# Minibinder variants against holo-[acyl-carrier-protein] synthase

The target is holo-[acyl-carrier-protein] synthase from Pseudomonadota.

Target sequence: MIVGIGTDIASIPRIEAAWKRTGDRFARRILTDAEYAVFEQRSFSPAYLATRFAAKEAASKAFGTGIGKVSFQEMEITNLESGAPVMTFSGAAEVLQMEKGIQHIHISLSDEKEFAQAFVIFES

Starting binder sequence: SPLEKAVIDAVHDAVEEMLREGGEAYRRSVMMDRVIEKGQAAGYSEDQVRDAGSEILDWLIDVFIDR

In silico complex, binder last:
């Protein structure tokens, strides 16, 4: 059963401009340490940063909370060997996942020229 | 520059506090006051901090607050 759905679209140039303007703490606010290591390995790709921002915003919408009760640091996106993205929760986000009976988290990430998009489905 | 680095840190600290506190802390004037207080603690004048920090604060509000 689908128990949550969220989507978000982020401007890659706007995310890049904010990162360049406000420094490394901008990226570290959005990314976990593990994700930041990937960001670095991908030559600080603005698309990578923007897709993770969009994914976490989309997940917060699927929770119905927005960012606040759940934070960027409580969500982490990794990739399977196939390249497929996987999102996991910790802290307050994990508690909320358990309370809502979320057993499967489905995400899809895409970027095109100037936009990054994320789509998140929570399944019981 | 040392001033710019101090102001960037002050803006990030103010935004982090606002996201943690929620609600009423989202007013730009309240956030700018906190940025100025932190910049003055680092040894800079109100005018220096305001001039260096205004655009930086607006970027972070645009991304994290005003969506």
């Amino acid at each position: 059963m689908i128990v949550g759905i969220g989507t978000d679209i982020a401007s890659i140039p706007r995310i890049e401009a904010a990162w360049k303007r406000t420094g490394d703490r901008f990226a570290r606010r959005i990314l976990t340490d593990a994700e930041y290591a990937v960001f670095e390995q991908r030559s600080f790709s603005p698309a990578y940063l923007a897709t993770r921002f969009a994914a976490k915003e989309a997940a917060s919408k699927a929770f119905g909370t927005g960012i606040g009760k759940v934070s960027f640091q409580e969500m982490e996106i990794t990739n399977l060997e196939s390249g497929a993205p996987v999102m996991t929760f910790s802290g307050a986000a994990e508690v909320l996942q358990m309370e809502k009976g979320i057993q499967h988290i489905h995400i899809s990430l895409s970027d095109e020229k100037e936009f990054a998009q994320a789509f998140v489905i929570f399944e019981s | 520059s040392p001033l710019e680095k101090a102001v960037i840190d002050a803006v990030h600290d103010a935004v982090e506090e606002m996201l943690r506190e929620g609600g009423e802390a989202y007013r730009r004037s309240v956030m700018m006051d906190r940025v100025i207080e932190k910049g003055q603690a680092a040894g800079y004048s109100e005018d220096q901090v305001r001039d260096a920090g205004s655009e930086i604060l607006d970027w972070l509000i645009d991304v994290f607050i005003d969506r």

All structures and binding effects described here are computed predictions, not experimental findings.

## Design 1: I8->Y

The starting binder is our baseline, and its I8, in helix 1, rests against target T22. Incorporating I8->Y is predicted to reduce affinity sharply. No reliable binding pose emerges, so the cause has to be inferred: a long aromatic side chain probably fits poorly where isoleucine meets the target helix. I8 stays.

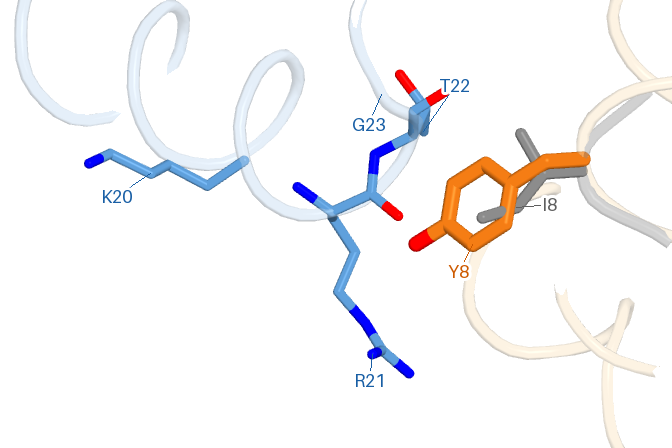
I8->Y laid onto the earlier pose near target R21 and T22, with the old side chain gray, the new one orange and target residues blue. In every panel, a dashed line is a polar contact in that particular model; the discussion ignores those that don't recur across predictions.

## Design 2: F64->M

Binder F64, in helix 3, sits among target F26, R29, I30, F53 and F72. The F64->M variant's predicted affinity falls steeply, and its placement becomes uncertain. Methionine is still hydrophobic, but a flexible chain presumably cannot fill this aromatic pocket as a flat, rigid ring does. The baseline keeps F64.

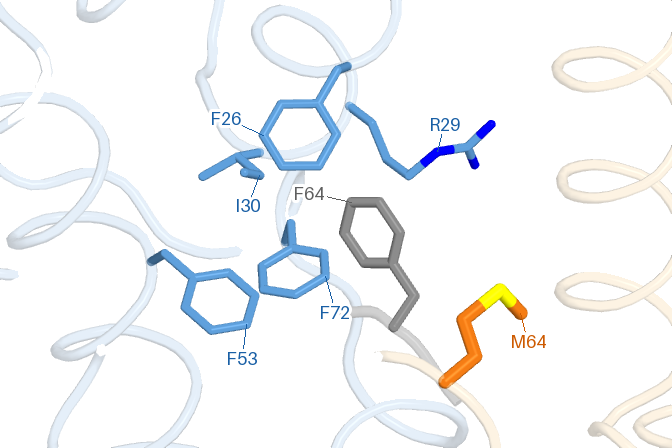
F64->M laid onto the earlier pose, among target F26, R29, I30, F53 and F72.

## Design 3: D13->Y

D13, in binder helix 1, forms a salt bridge with target R25. In the model, D13->Y within the binding region strongly disfavors binding, and it is dropped. There is no trustworthy complex to inspect, but the likely cost is the negative charge that complements the arginine.

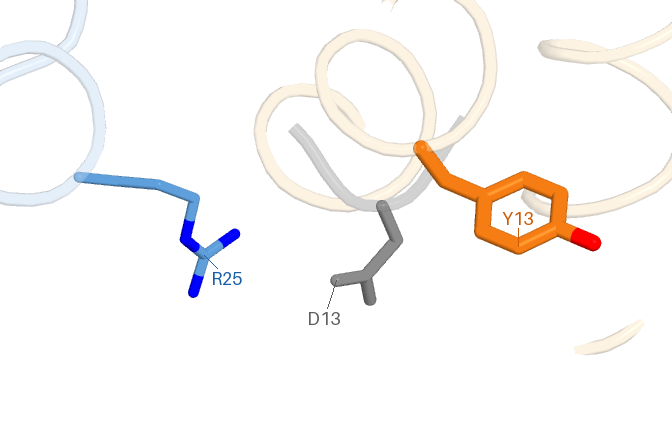
D13->Y beside target R25.

## Design 4: D9->Q

One turn earlier, binder D9 engages target R25 through a salt bridge and a backbone hydrogen bond. Incorporating D9->Q is expected to weaken binding greatly, so D9 remains. The pose is unresolved. Glutamine is both neutral and longer, and either difference could disturb the approach of helix 1.

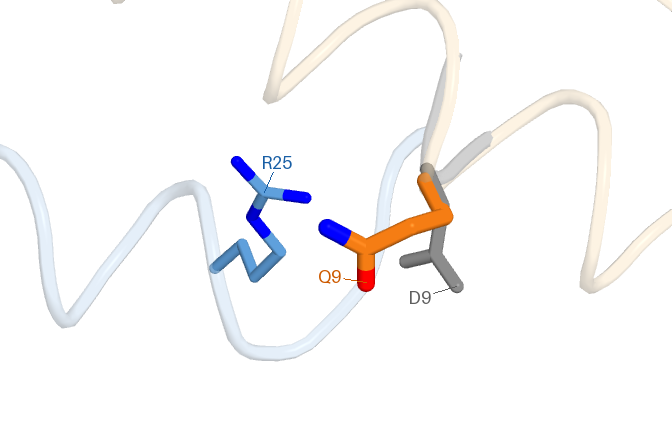
D9->Q laid onto the earlier pose, next to target R25.

## Design 5: D62->P

Binder D62, late in helix 3, lies against target R14 and pairs with its charge. The D62->P variant's computed affinity drops markedly, with no dependable pose. Proline lacks the amide hydrogen a helix needs, so beyond removing the charge it may distort the turn carrying binder V63 and F64. The baseline is unchanged.

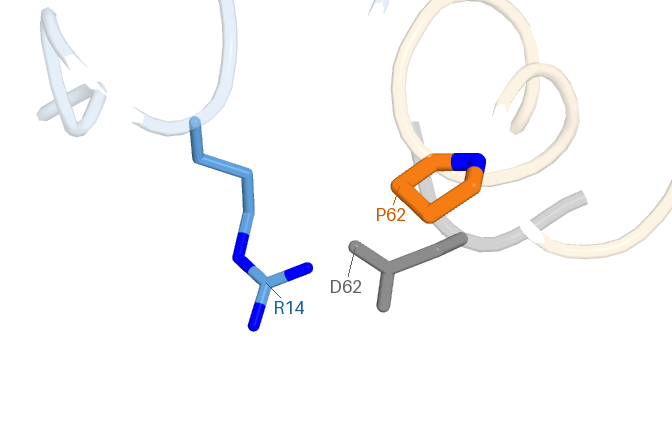
D62->P laid onto the earlier pose, next to target R14.

## Design 6: H12->N

H12, in binder helix 1, hydrogen-bonds to the backbone of target T22, leans on R25 and F26, and makes a backbone hydrogen bond with R29. H12->N in this part of the interface is predicted to disfavor binding, and H12 is retained.

Asparagine still reaches the target's T22 backbone, R25 and R29, but leaves F26. Binder V15, E16 and L19 pick up contacts with target R29, while binder D9, I56 and W59 lose interactions with target R25, T22 and A18, respectively. The histidine ring seems to supply packing that a small amide cannot.

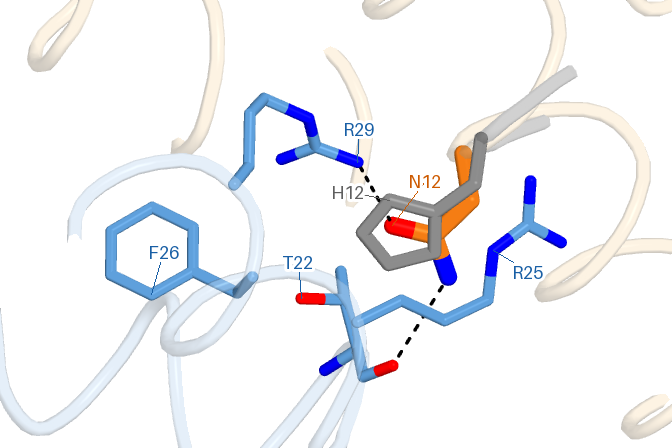
H12->N with target T22, R25, F26 and R29.

## Design 7: E16->W

Binder E16, further along helix 1, also makes a salt bridge to target R25. Incorporating E16->W is predicted to cut affinity severely, and the binder finds no convincing position. A bulky, uncharged indole is probably a poor substitute for a carboxylate on this arginine-rich surface. E16 stays in the baseline.

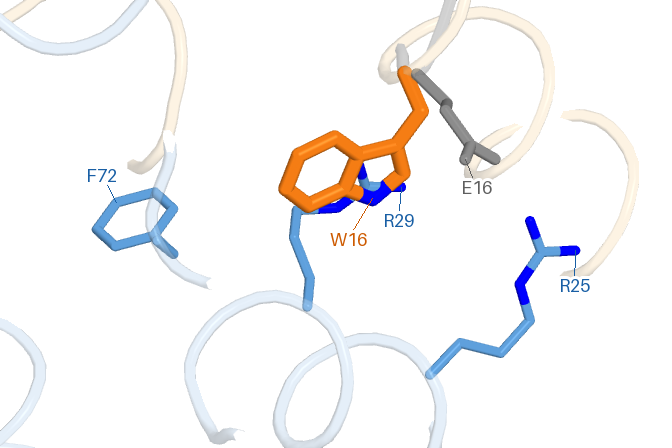
E16->W laid onto the earlier pose, near target R25, R29 and F72.

## Design 8: W59->I

W59, in binder helix 3, covers target A17, A18 and R21. The W59->I variant's predicted affinity increases, and it becomes the baseline. Isoleucine keeps the contacts with target A18 and R21 and gives up A17. Since no new contact explains the gain, my inference is that a compact hydrophobic side chain lets the helices sit together more comfortably.

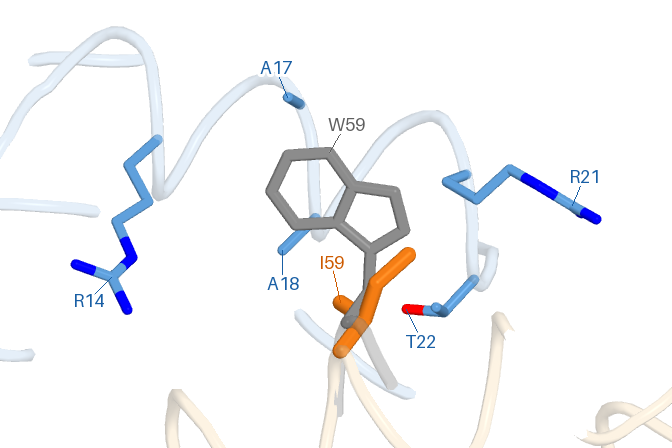
W59->I with target R14, A17, A18, R21 and T22.

## Design 9: V63->R

Binder V63, in helix 3, nestles against target F26 and F53. V63->R within the binding region heavily disfavors binding in the model and leaves no credible pose. Pushing a long, charged side chain into a hydrophobic patch, close to target R14, is probably costly in both space and charge. V63 is kept.

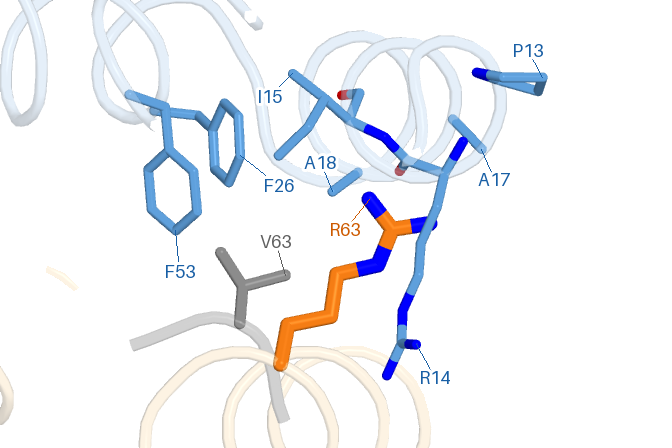
V63->R laid onto the earlier pose, with target residues including R14, A18, F26 and F53.

## Design 10: E4->Q/D13->L

In binder helix 1, E4 pairs with target R21 and D13 with target R25. Incorporating E4->Q/D13->L is expected to reduce affinity greatly, and neither mutation carries forward. The complex cannot be placed reliably. Both mutations remove an acid facing an arginine, a plausible cause, though their shares cannot be separated.

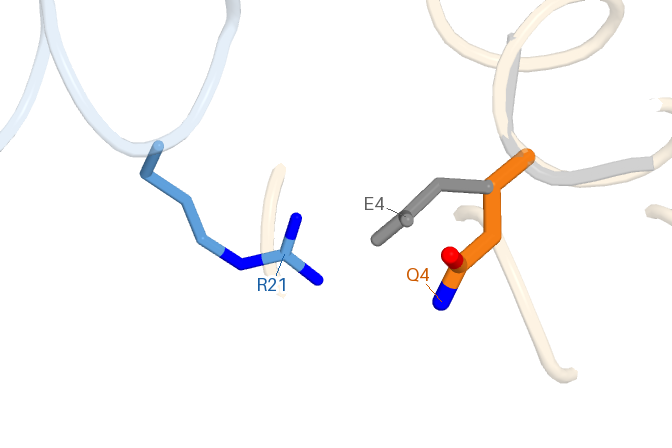
E4->Q laid onto the earlier pose, next to target R21.

## Design 11: D13->Y

Tyrosine again replaces binder D13, the salt-bridge partner of target R25, now with I59 in the binder. The variant's computed affinity decreases, so the baseline holds.

This time there is a pose to read, and the tyrosine only grazes target R25. Binder H12 gains packing with target T22 but loses a hydrogen bond to R29, while binder D62 and V63 settle against target R14. The added packing apparently does not repay the lost charge pair.

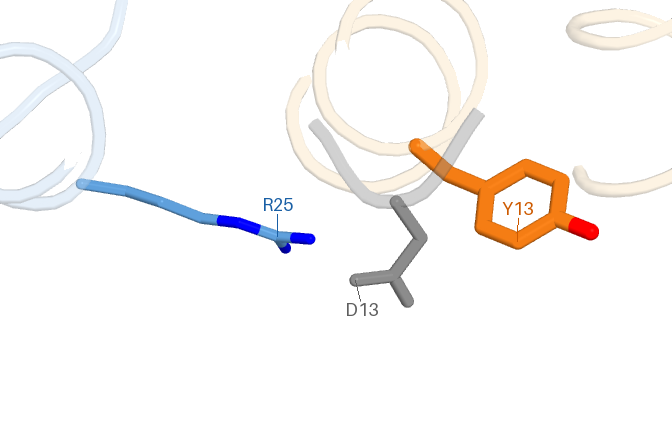
D13->Y and target R25.

## Design 12: E55->A/I59->V

In binder helix 3, E55 forms a salt bridge with target R21, and I59 touches target A18 and R21. Together, E55->A/I59->V is predicted to disfavor binding strongly, and both mutations are discarded.

The alanine scarcely reaches target R21, and the valine retains only A18. Binder H12 shifts its contacts with target T22 and loses its hydrogen bonding to R29, which binder E16 now lies against. Loosening the hold on target R21 is a likely cause, but both mutations do that.

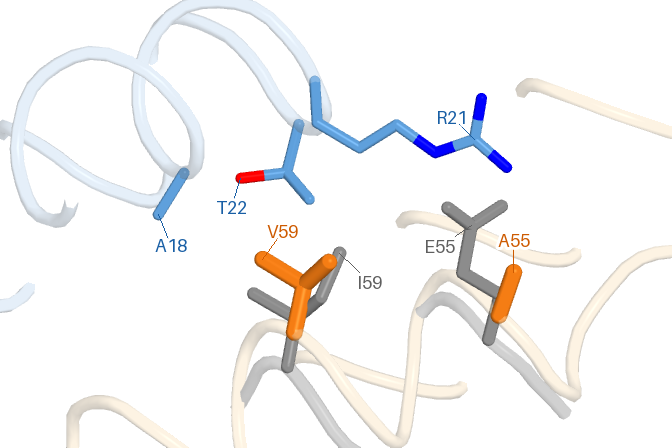
E55->A/I59->V with target A18, R21 and T22.

## Design 13: Y26->R

Binder Y26 lies in a loop and makes no persistent contact with the target. Incorporating Y26->R is predicted to boost affinity, and it joins I59 in the baseline.

The arginine has no lasting target contact either. Elsewhere, binder V63 gains packing with target R14 and binder R67 hydrogen-bonds to the backbone of target I9, while binder D62 loses its salt bridge to target R14 and binder F64 leaves target I30. The effect is presumably indirect, and these contacts do not clearly explain it.

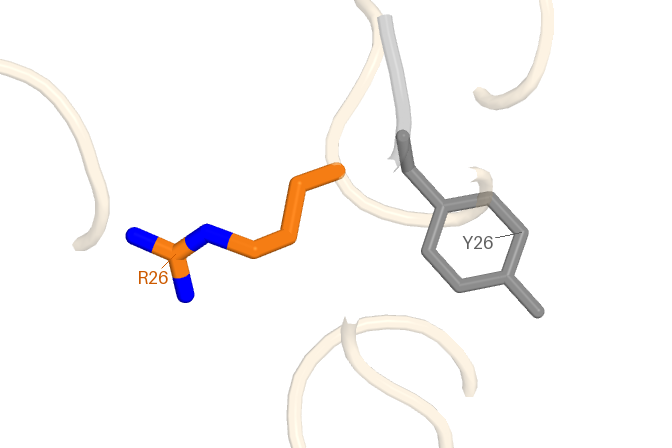
Y26->R with the old binder laid onto the new pose and no target residue near enough to draw.

## Design 14: V15->Q

V15, in binder helix 1, just brushes target R29. The V15->Q variant's modelled affinity falls sharply, with no well-defined pose, and V15 stays. So light a contact does not account for the loss; perhaps the valine supports the binder's own helical packing.

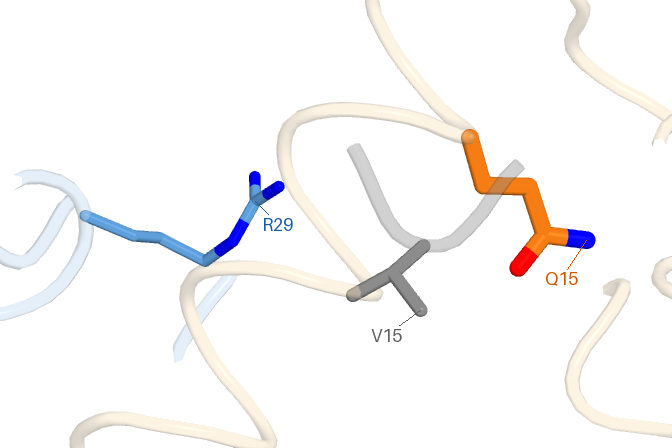
V15->Q laid onto the earlier pose, near target R29.

## Design 15: R67->A

The binder's terminal R67 forms a salt bridge with target D8 and a hydrogen bond to the backbone of I9, both in a strand. R67->A at this end of the interface strongly disfavors predicted binding and is not kept. The binder adopts a different pose, with the alanine against target F72, which suggests that the arginine helps fix its orientation.

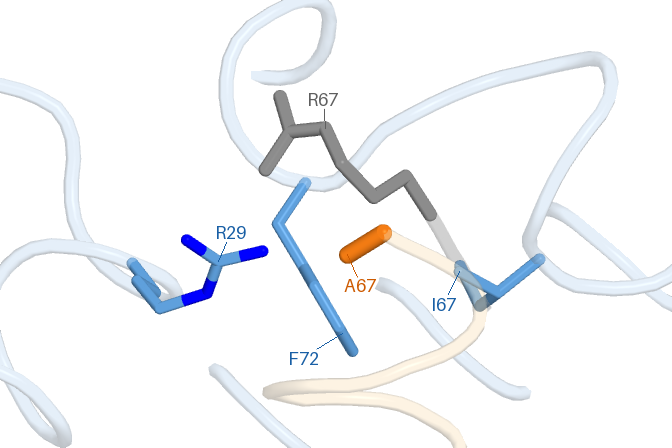
R67->A with the old binder laid onto the new pose, near target R29, I67 and F72.

## Design 16: L19->E

Binder L19, in helix 1, lightly touches target R29, I67, G68 and F72. Incorporating L19->E is expected to lower affinity greatly, so L19 remains. The glutamate pairs with target R25, but in an altered pose. A charge may be unwelcome at this partly hydrophobic edge, and the new salt bridge evidently does not compensate.

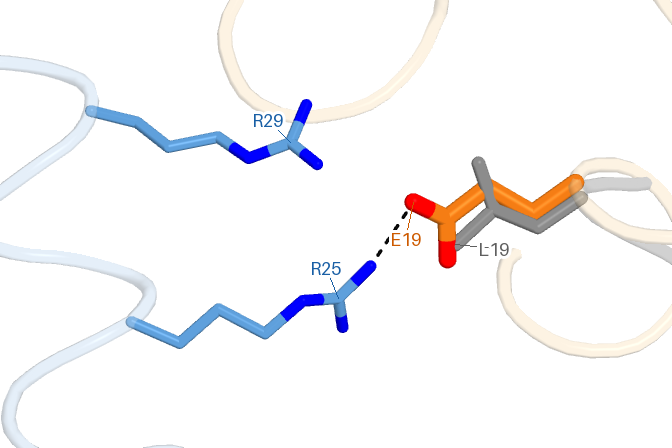
L19->E with the old binder laid onto the new pose, near target R25 and R29.

## Design 17: I8->V/E16->T

In binder helix 1, I8 contacts target T22 and E16 pairs with target R25. The I8->V/E16->T variant's predicted affinity drops steeply, leaving the baseline as it is.

The valine only skims target A17 and R21, and the threonine has no stable partner. Binder H12 trades its hydrogen bond to the backbone of target T22 for one to the side chain, and binder L60 loses contact with that residue. Lost packing and lost charge could each contribute.

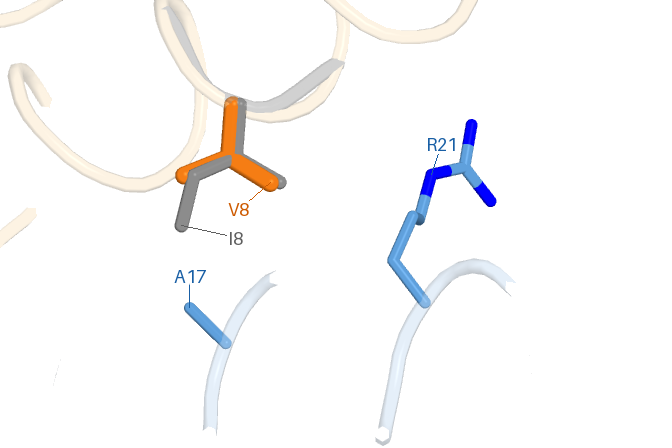
I8->V with the old binder laid onto the new pose, near target A17 and R21.

## Design 18: E16->D/D62->E

In the baseline, binder E16 in helix 1 pairs with target R25, while binder D62 in helix 3 hardly reaches target R14. E16->D/D62->E within the binding region is predicted to favor binding, and both mutations are kept.

Binder D16 bridges target R25 and R29, and binder E62 lies along target R14 and forms a salt bridge with it. Binder H12 gains packing with target R29, although binder D9 loses its salt bridge to target R25. With charge unchanged, the benefit probably comes from better-matched side-chain lengths, but neither mutation can be credited alone.

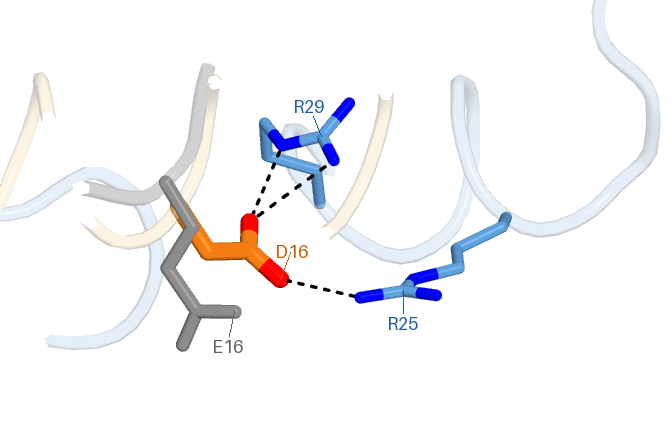
E16->D with target R25 and R29.

## What this target wants from a binder

The best design overall is design 18, carrying E16->D/Y26->R/W59->I/D62->E. It is predicted to bind far better than the start, with a confidently modelled interface.

Final binder sequence: SPLEKAVIDAVHDAVDEMLREGGEARRRSVMMDRVIEKGQAAGYSEDQVRDAGSEILDILIEVFIDR

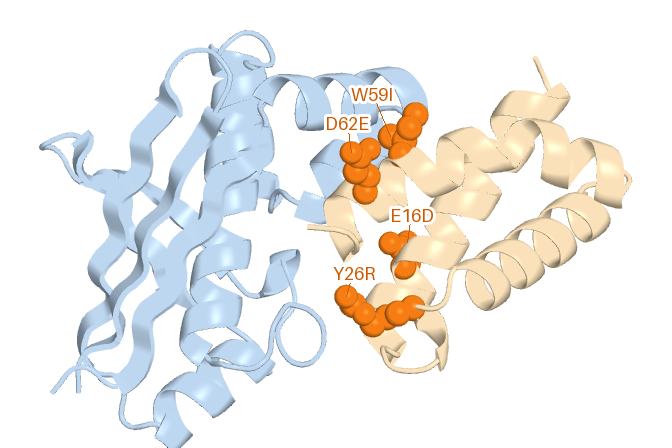
The whole final complex, with the target pale blue, the binder pale orange and side chains that differ from the start as orange spheres.

The predictions favor a hydrophobic center bordered by acids. Binder position 64 suits an aromatic ring among target F26, F53 and F72, supported by aliphatic V63 and L60. Against the target helix bearing A18, R21 and T22, isoleucine fares best of the residues tried at binder positions 8 and 59. Binder H12 combines ring packing with hydrogen bonding, and binder R67 appears to anchor the tail at target D8 and I9.

Around that center, the predictions favor carboxylates that reach the target's arginines: binder E4 and E55 for R21, D13 and D16 for R25, D16 also for R29, and E62 for R14. They also prefer arginine to tyrosine at binder loop position 26, for unclear reasons.

They disfavor replacing the interface acids or binder D9 with neutral residues, putting proline late in helix 3, and introducing polar or charged side chains at binder V15, L19 or V63, even where the existing contact looks slight.